Scientist: The target is a DUF4178 domain-containing protein from Proteiniclasticum, with this sequence: MNFYRKPNLMLPVSLHDARVEKIAMRRGEKPLSGELVLYFPEGIRAEMKGKWDITGSAEVRLGGIDWDFSGIRYYEGDAVKERSFEEFTADLEESSFEIVDESYGYNRSVFSGYRYQEGFFRVEMEIYHFKEAEYFYEAAPVEEVGDLSE

The starting design is a 94-residue minibinder: SELNRVPRDDLEPVLRGYADVPAGTYPATLLDVETGTWYDATARVVRVSDADVRATLTIRDVDPSALPVGHEFRLRVYDGDERVAKARLLIEAS

The predicted pose of the binder on its target:
């Protein structure tokens, strides 16, 4: 299992075109003590052995969450509909969230993209996290060839 | 949500949509997004329209001239344990 802590924008990982299929939340008892985890069972992009490739299963962990100012927004025409993280968890059971753009500020990450369910929803995740993002990923999937008939 | 630009020597953001918060003085906090620093404050709330209130902020133990200009802050206003209002602020030079 590989680990990377994101200290700057020149990263050996990318969430572009990665699919979030599940999230998990741990709400802390004090401000900025919670954690949000994004799960990417189909992997993310990472530089491995000098090459960019798709990983195996991956997780992105964001600590120190400011839950009051973090959120999920759906854009439908001119309307903006806010979703709680709990509501978004349920939404992901129906279809995944594909990240198209990543934007970063001080202690702030924004992941923008789409969910597809009989059409598409433009979605924005804005997360304030006062701990550095941590990336955990397996190496590229080991091919388990179904025709080991030899 | 809307980013409220406020001069550091006149911290009186208008909090949109919070007219349900009764006029009064409330404990408040400001979180500097860039540094992660918390500031304790009080918010004196008065109604300014059918939908909005103005919050006059007094920050405890900090001279306003010492506030970092150009930093974004996250304001929370409390009634007991309940957060009854929030806002995004940009602190500007006077």
């Amino acid at each position: 299992m590989n680990f990377y802590r994101k200290p700057n924008l020149m990263l050996p990982v990318s969430l572009h075109d990665a699919r979030v299929e599940k999230i998990a939340m741990r709400r802390g008892e004090k401000p900025l003590s919670g954690e949000l985890v994004l799960y990417f069972p189909e992997g993310i992009r990472a530089e491995m052995k000098g090459k960019w490739d798709i990983t195996g299963s991956a997780e992105v962990r964001l600590g120190g969450i400011d839950w009051d100012f973090s959120g999920i927004r759906y854009y439908e025409g001119d309307a903006v509909k806010e979703r709680s993280f709990e509501e978004f968890t349920a939404d992901l059971e129906e279809s995944s969230f594909e990240i198209v753009d990543e934007s970063y500020g001080y202690n702030r990450s924004v992941f923008s993209g789409y969910r597809y369910q009989e059409g598409f929803f433009r979605v924005e995740m804005e997360i304030y996290h006062f701990k550095e993002a941590e990336y955990f990923y397996e190496a590229a999937p080991v091919e388990e060839v179904g025709d080991l008939s030899e | 949500s809307e980013l409220n630009r406020v001069p550091r020597d006149d911290l009186e953001p208008v909090l949109r949509g919070y007219a349900d918060v009764p006029a009064g003085t409330y404990p408040a906090t400001l979180l500097d997004v860039e540094t992660g620093t918390w500031y304790d404050a009080t918010a004196r709330v008065v109604r300014v329209s059918d939908a909005d209130v103005r919050a006059t902020l007094t920050i405890r133990d900090v001279d306003p001239s010492a506030l970092p200009v150009g930093h974004e802050f996250r304001l929370r206003v409390y009634d007991g344990d309940e957060r009854v209002a929030k806002a995004r602020l940009l602190i500007e030079a006077s």

What does the site look like?

Colleague: The target's loops supply acidic Asp66 and Asp68, polar Asn107, and the hydrophobic or aromatic Leu32, Phe69, Tyr106 and Phe130. Its strands add Arg73, Arg108, Glu126 and Tyr128. All structures and effects on binding here are computed rather than measured.

Scientist: Is changing the binder's Arg76 to Ser favourable or unfavourable for binding?

Colleague: Strongly unfavourable, by prediction. Arg76, on strand 6, forms salt bridges with the target's Asp66 and Asp68 and lies against Phe69. With serine, no reliable binding arrangement emerges. A short, neutral side chain presumably cannot replace one that reaches two acids at once.

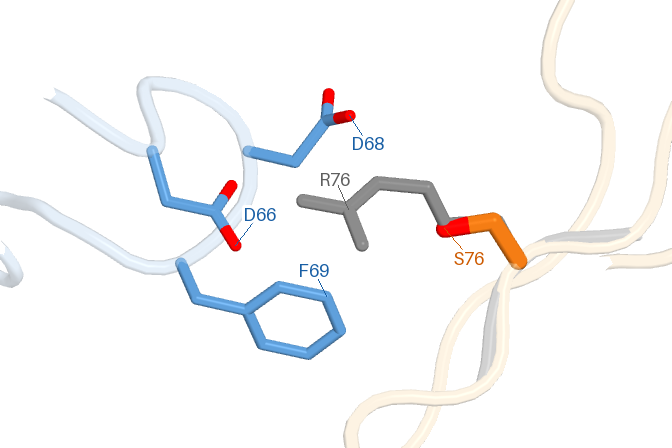
Arg76 to Ser is overlaid on the earlier pose, with the old side chain gray, the new one orange, and target Asp66, Asp68 and Phe69 blue. Throughout, dashed lines are the polar contacts of just the one model drawn; only those that persist from model to model count as bonds in the text.

Scientist: Does Lys86 to Asp leave binding better or worse than the running best?

Colleague: Far worse, in the model. Lys86, on strand 7, hydrogen-bonds to the backbone of target Asp68 and rests against Phe69, whereas the variant cannot be placed with confidence. Aspartate probably fails because it cannot donate that bond and brings negative charge to an acidic loop.

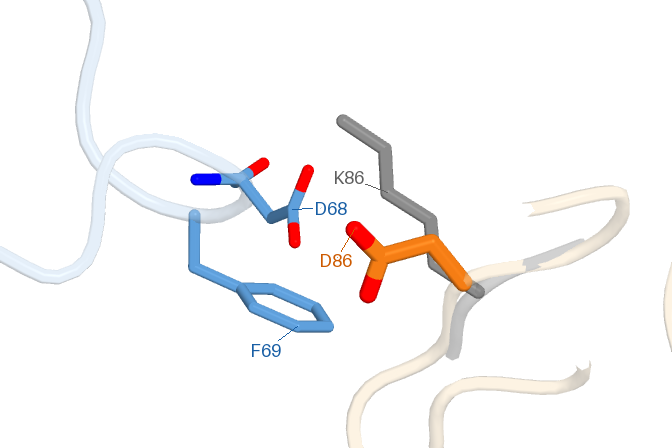
Lys86 to Asp is overlaid on the earlier pose beside target Asp68 and Phe69.

Scientist: Gain, loss or no change from Ala28 to Val?

Colleague: A predicted gain, so this variant becomes the running best. Neither residue at this strand 3 position makes lasting contact with the target, so the contacts don't explain it. Valine generally suits strands and might steady the binder's fold.

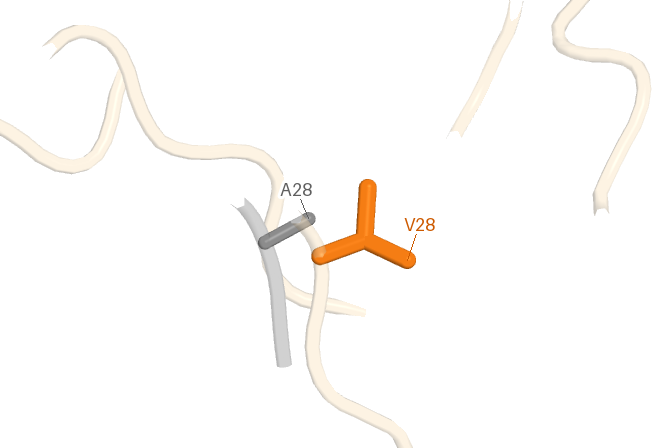
Ala28 to Val is shown with no target residue close enough to draw.

Scientist: Is Glu34 to Arg an upgrade?

Colleague: Yes, a predicted upgrade, and it carries forward. In this binder loop, either residue lies against target Tyr106 and uses its backbone to hydrogen-bond to Asn107. Elsewhere, binder Arg74 now sits near the similarly charged target Arg108, which hardly explains a gain. Arginine may simply suit the tyrosine ring better.

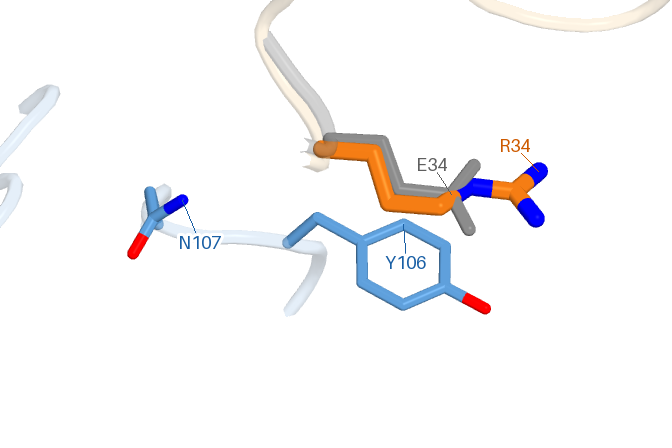
Glu34 to Arg is shown with target Tyr106 and Asn107.

Scientist: Is the variant with Val33 to Leu, Arg34 to Tyr and Ala87 to Tyr better, worse or the same as the running best?

Colleague: Much worse, as computed. Binder Val33 and Arg34 both make backbone hydrogen bonds to target Asn107 and touch Tyr128 and Tyr106, respectively. Ala87, on strand 7, only grazes target Phe69. The variant has no dependable placement. Added bulk may spoil the fit, but no single substitution can be blamed.

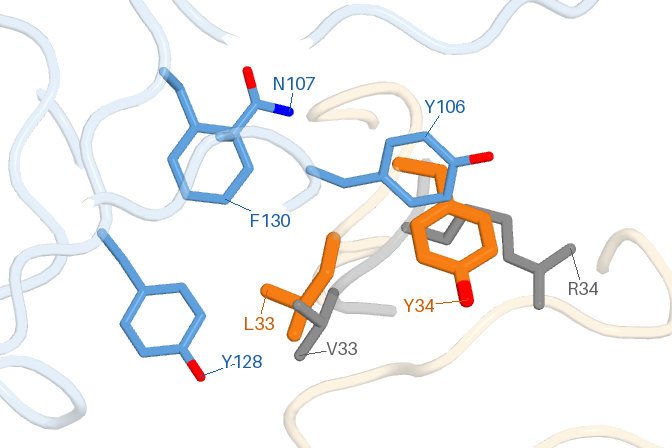
Val33 to Leu and Arg34 to Tyr are shown with target Tyr106, Asn107, Tyr128 and Phe130.

Scientist: Is Thr56 to Ser favourable or unfavourable?

Colleague: Neither; it looks neutral in the prediction, so threonine stays. Neither side chain on strand 5 consistently touches the target. Binder Arg74 is no longer close to target Arg108, with no evident benefit.

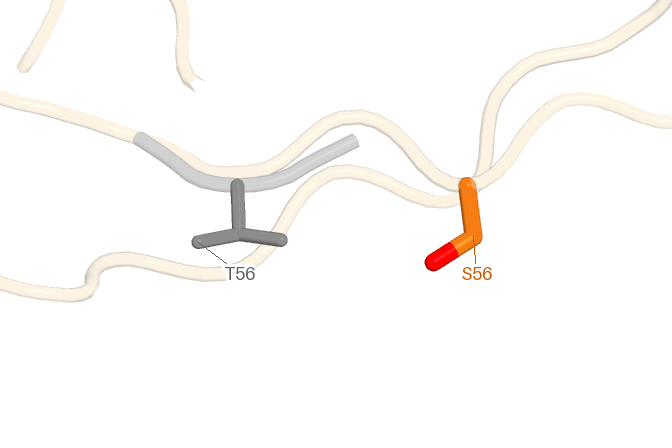
Thr56 to Ser is shown with the old binder overlaid on the new pose and no target residue nearby.

Scientist: Tell me whether Val33 to Trp leaves binding better or worse.

Colleague: Far worse, by prediction. Valine fits against target Tyr128 while its backbone bonds to Asn107, but tryptophan gives no convincing complex. As the only substitution here, it suggests that this loop position has little room for a large ring.

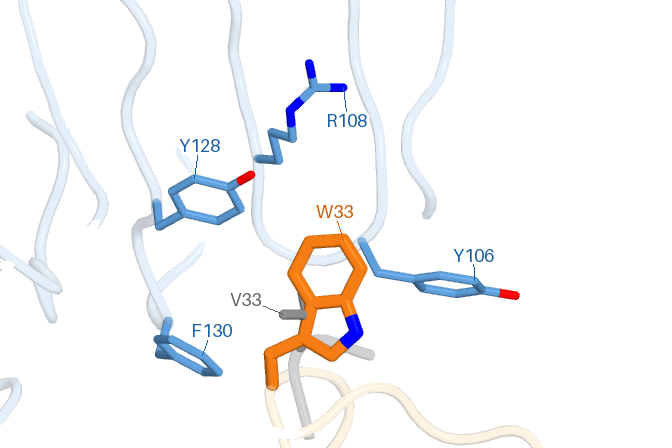
Val33 to Trp is shown with target Tyr106, Arg108, Tyr128 and Phe130.

Scientist: Gain, loss or no change from Arg83 to Lys?

Colleague: No change is predicted, and the running best stands. On strand 7, both residues lie against target Asp68 and form a salt bridge with it, so these two long, positive side chains appear interchangeable here.

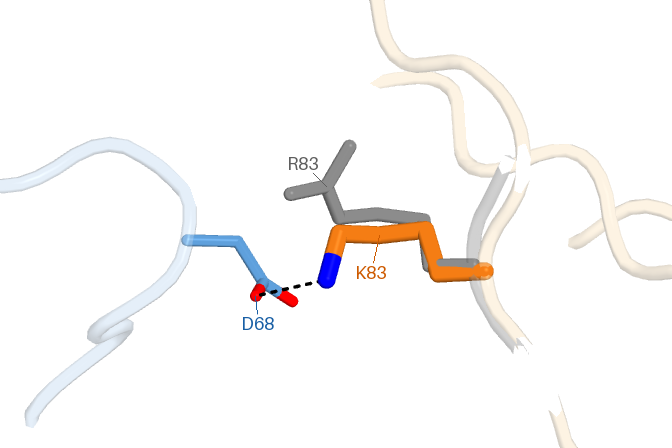
Arg83 to Lys is shown with target Asp68.

Scientist: Is Lys86 to Ala an upgrade?

Colleague: No, a large predicted downgrade, with no trustworthy placement on the target. Alanine cannot make lysine's hydrogen bond to the target's Asp68 backbone and offers Phe69 little surface. Since it adds no negative charge, losing those contacts seems damaging enough.

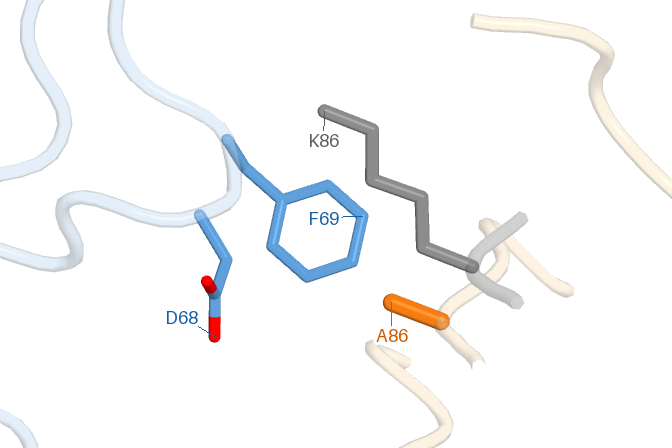
Lys86 to Ala is shown with target Asp68 and Phe69.

Scientist: Is the variant with Gly36 to Val, Arg74 to Leu and Arg83 to Leu better, worse or the same?

Colleague: Better in the model, and all three enter the running best. On strand 4, Val36 sits against target Phe130, which glycine only brushes. On strand 6, Leu74 keeps arginine's contact with target Phe69 and Tyr128, gives up its hydrogen bond to Tyr128, and removes a positive charge near Arg108. Leu83 still touches target Asp68, without the salt bridge.

Elsewhere, binder Val33 reaches Phe130 and binder Glu72 touches and hydrogen-bonds to Tyr128. Binder Arg34 loses its bond to Asn107, and binder Arg88 is no longer near target Arg73. More hydrophobic contact and less repulsion are plausible reasons, though the credit cannot be divided.

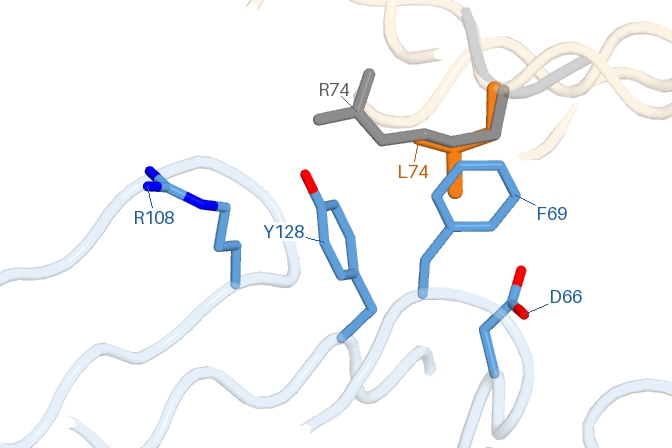
Arg74 to Leu is shown with target Asp66, Phe69, Arg108 and Tyr128.

Scientist: State whether Arg76 to Val is favourable or unfavourable.

Colleague: Very unfavourable, as computed. The salt bridges to target Asp66 and Asp68 and the contact with Phe69 disappear, and the binder shifts so that Val76 meets Phe130 instead. Together with the serine result, this suggests that arginine anchors the binder at the acidic loop.

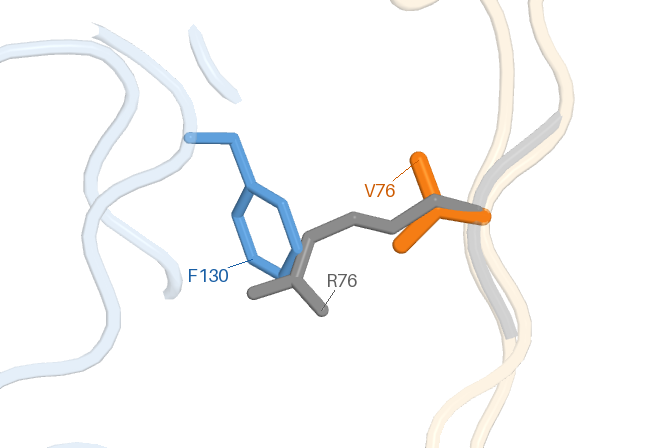
Arg76 to Val is shown with target Phe130, the old binder overlaid on the new pose.

Scientist: Do Val33 to Tyr, Val36 to Ala and Arg88 to Tyr together leave binding better or worse?

Colleague: Much worse, by prediction. Tyr33 keeps valine's contacts and adds target Tyr106, Ala36 still touches Phe130, and binder Arg34 regains its bond to Asn107. On strand 7, Tyr88 stays against target Phe69 but loses arginine's salt bridge to Glu126 and hydrogen bond to Tyr128. Binder Glu72 also leaves Tyr128. Those polar losses may outweigh removing a charge near target Arg108, but the three effects are entangled.

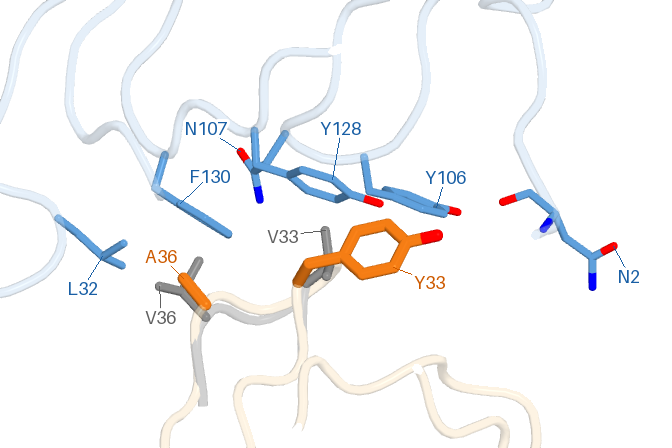
Val33 to Tyr and Val36 to Ala are shown with target residues including Tyr106, Asn107, Tyr128 and Phe130.

Scientist: Gain, loss or no change from Leu31 to Ile, Val33 to Lys and Arg88 to Trp?

Colleague: A large predicted loss. On strand 3, Ile31 retains target Phe130 but loses Leu32. Lys33 keeps Asn107 and Tyr128, loses Phe130, and puts positive charge near target Arg108. Trp88 lies against Phe69 and Tyr128 without arginine's salt bridge or hydrogen bond, and binder Glu72 again leaves Tyr128. Any of these could contribute.

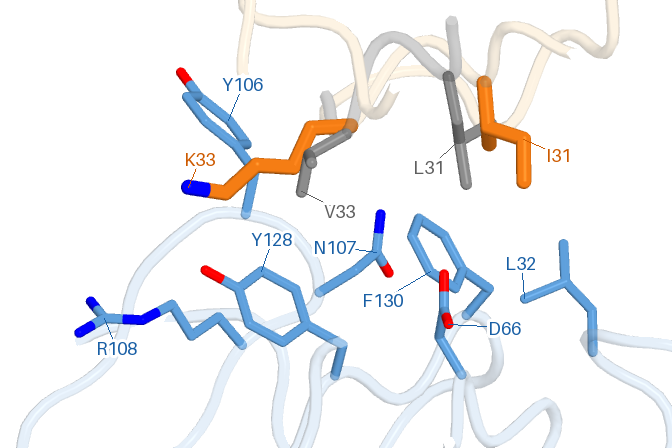
Val33 to Lys and Leu31 to Ile are shown with target residues including Leu32, Asn107, Arg108, Tyr128 and Phe130.

Scientist: Is Leu74 to Lys an upgrade?

Colleague: No, a steep downgrade in the model. Lysine preserves the contacts with target Phe69 and Tyr128 and even adds a hydrogen bond to Tyr128. Holding a charge against those rings, partly away from water, probably costs more than the bond returns. That also fits the gain in the variant where leucine replaces arginine.

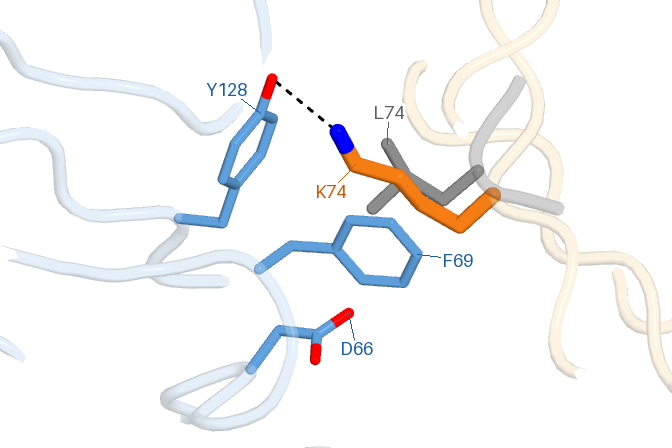
Leu74 to Lys is shown with target Asp66, Phe69 and Tyr128.

Scientist: Is the Ala87 to Val variant better, worse or the same?

Colleague: About the same, as computed, so alanine stays. Both residues only skim target Phe69. Binder Ser1 gains a hydrogen bond to target Glu126, and binder Lys86 settles against Asp68, but these extra contacts bring no clear advantage.

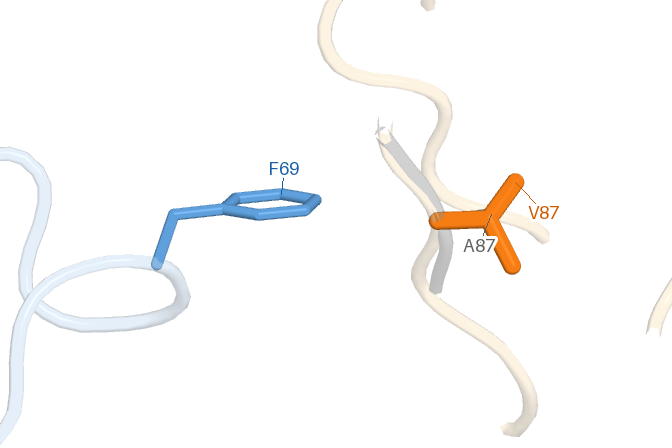
Ala87 to Val is shown with target Phe69.

Scientist: Is Lys86 to Gln favourable or unfavourable?

Colleague: Neither; it is predicted to be neutral, and lysine stays. Glutamine keeps the hydrogen bond to the target's Asp68 backbone and the contact with Phe69, and also rests against Asp68. Given the aspartate and alanine results, this position seems to need reach and a hydrogen-bond donor more than a positive charge.

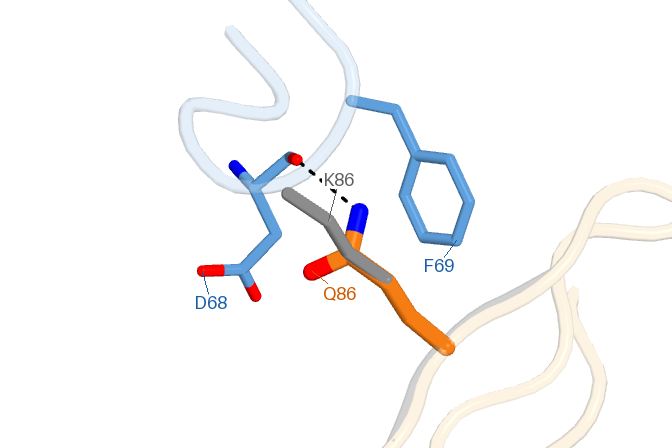
Lys86 to Gln is shown with target Asp68 and Phe69, the old binder overlaid on the new pose.

Scientist: Which design is best overall?

Colleague: The one combining Ala28 to Val, Glu34 to Arg, Gly36 to Val, Arg74 to Leu and Arg83 to Leu. It is predicted to bind far better than the start, with a confidently modelled interface. Its sequence is: SELNRVPRDDLEPVLRGYADVPAGTYPVTLLDVRTVTWYDATARVVRVSDADVRATLTIRDVDPSALPVGHEFLLRVYDGDELVAKARLLIEAS

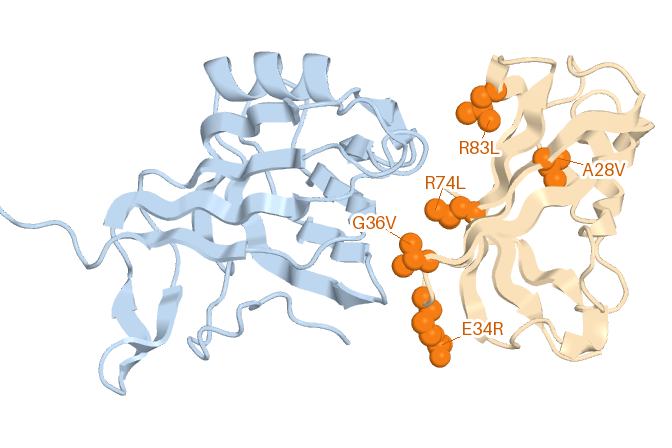
The whole final complex shows the target in pale blue, the binder in pale orange, and side chains that differ from the start as orange spheres.

Scientist: What does this target want from a binder?

Colleague: The predictions favour hydrophobic contact supported by specific polar anchors. At the target's acidic loop, they favour binder Arg76 bridging Asp66 and Asp68, and a long donor, lysine or glutamine, at position 86. The salt bridge from position 83 appears dispensable. Binder Arg88, paired with target Glu126, looks worth keeping, though it is only replaced alongside other substitutions.

Against the target's Leu32, Phe69, Tyr128 and Phe130, the favoured design presents nonpolar Leu31, Val33, Val36, Trp38 and Leu74, with Glu72 hydrogen-bonding to Tyr128. The predictions also prefer arginine to glutamate at binder position 34, beside target Tyr106, and valine to alanine at 28, outside the interface. They argue against short side chains at 76 or 86, a bulky ring at 33, and a positive charge at 74.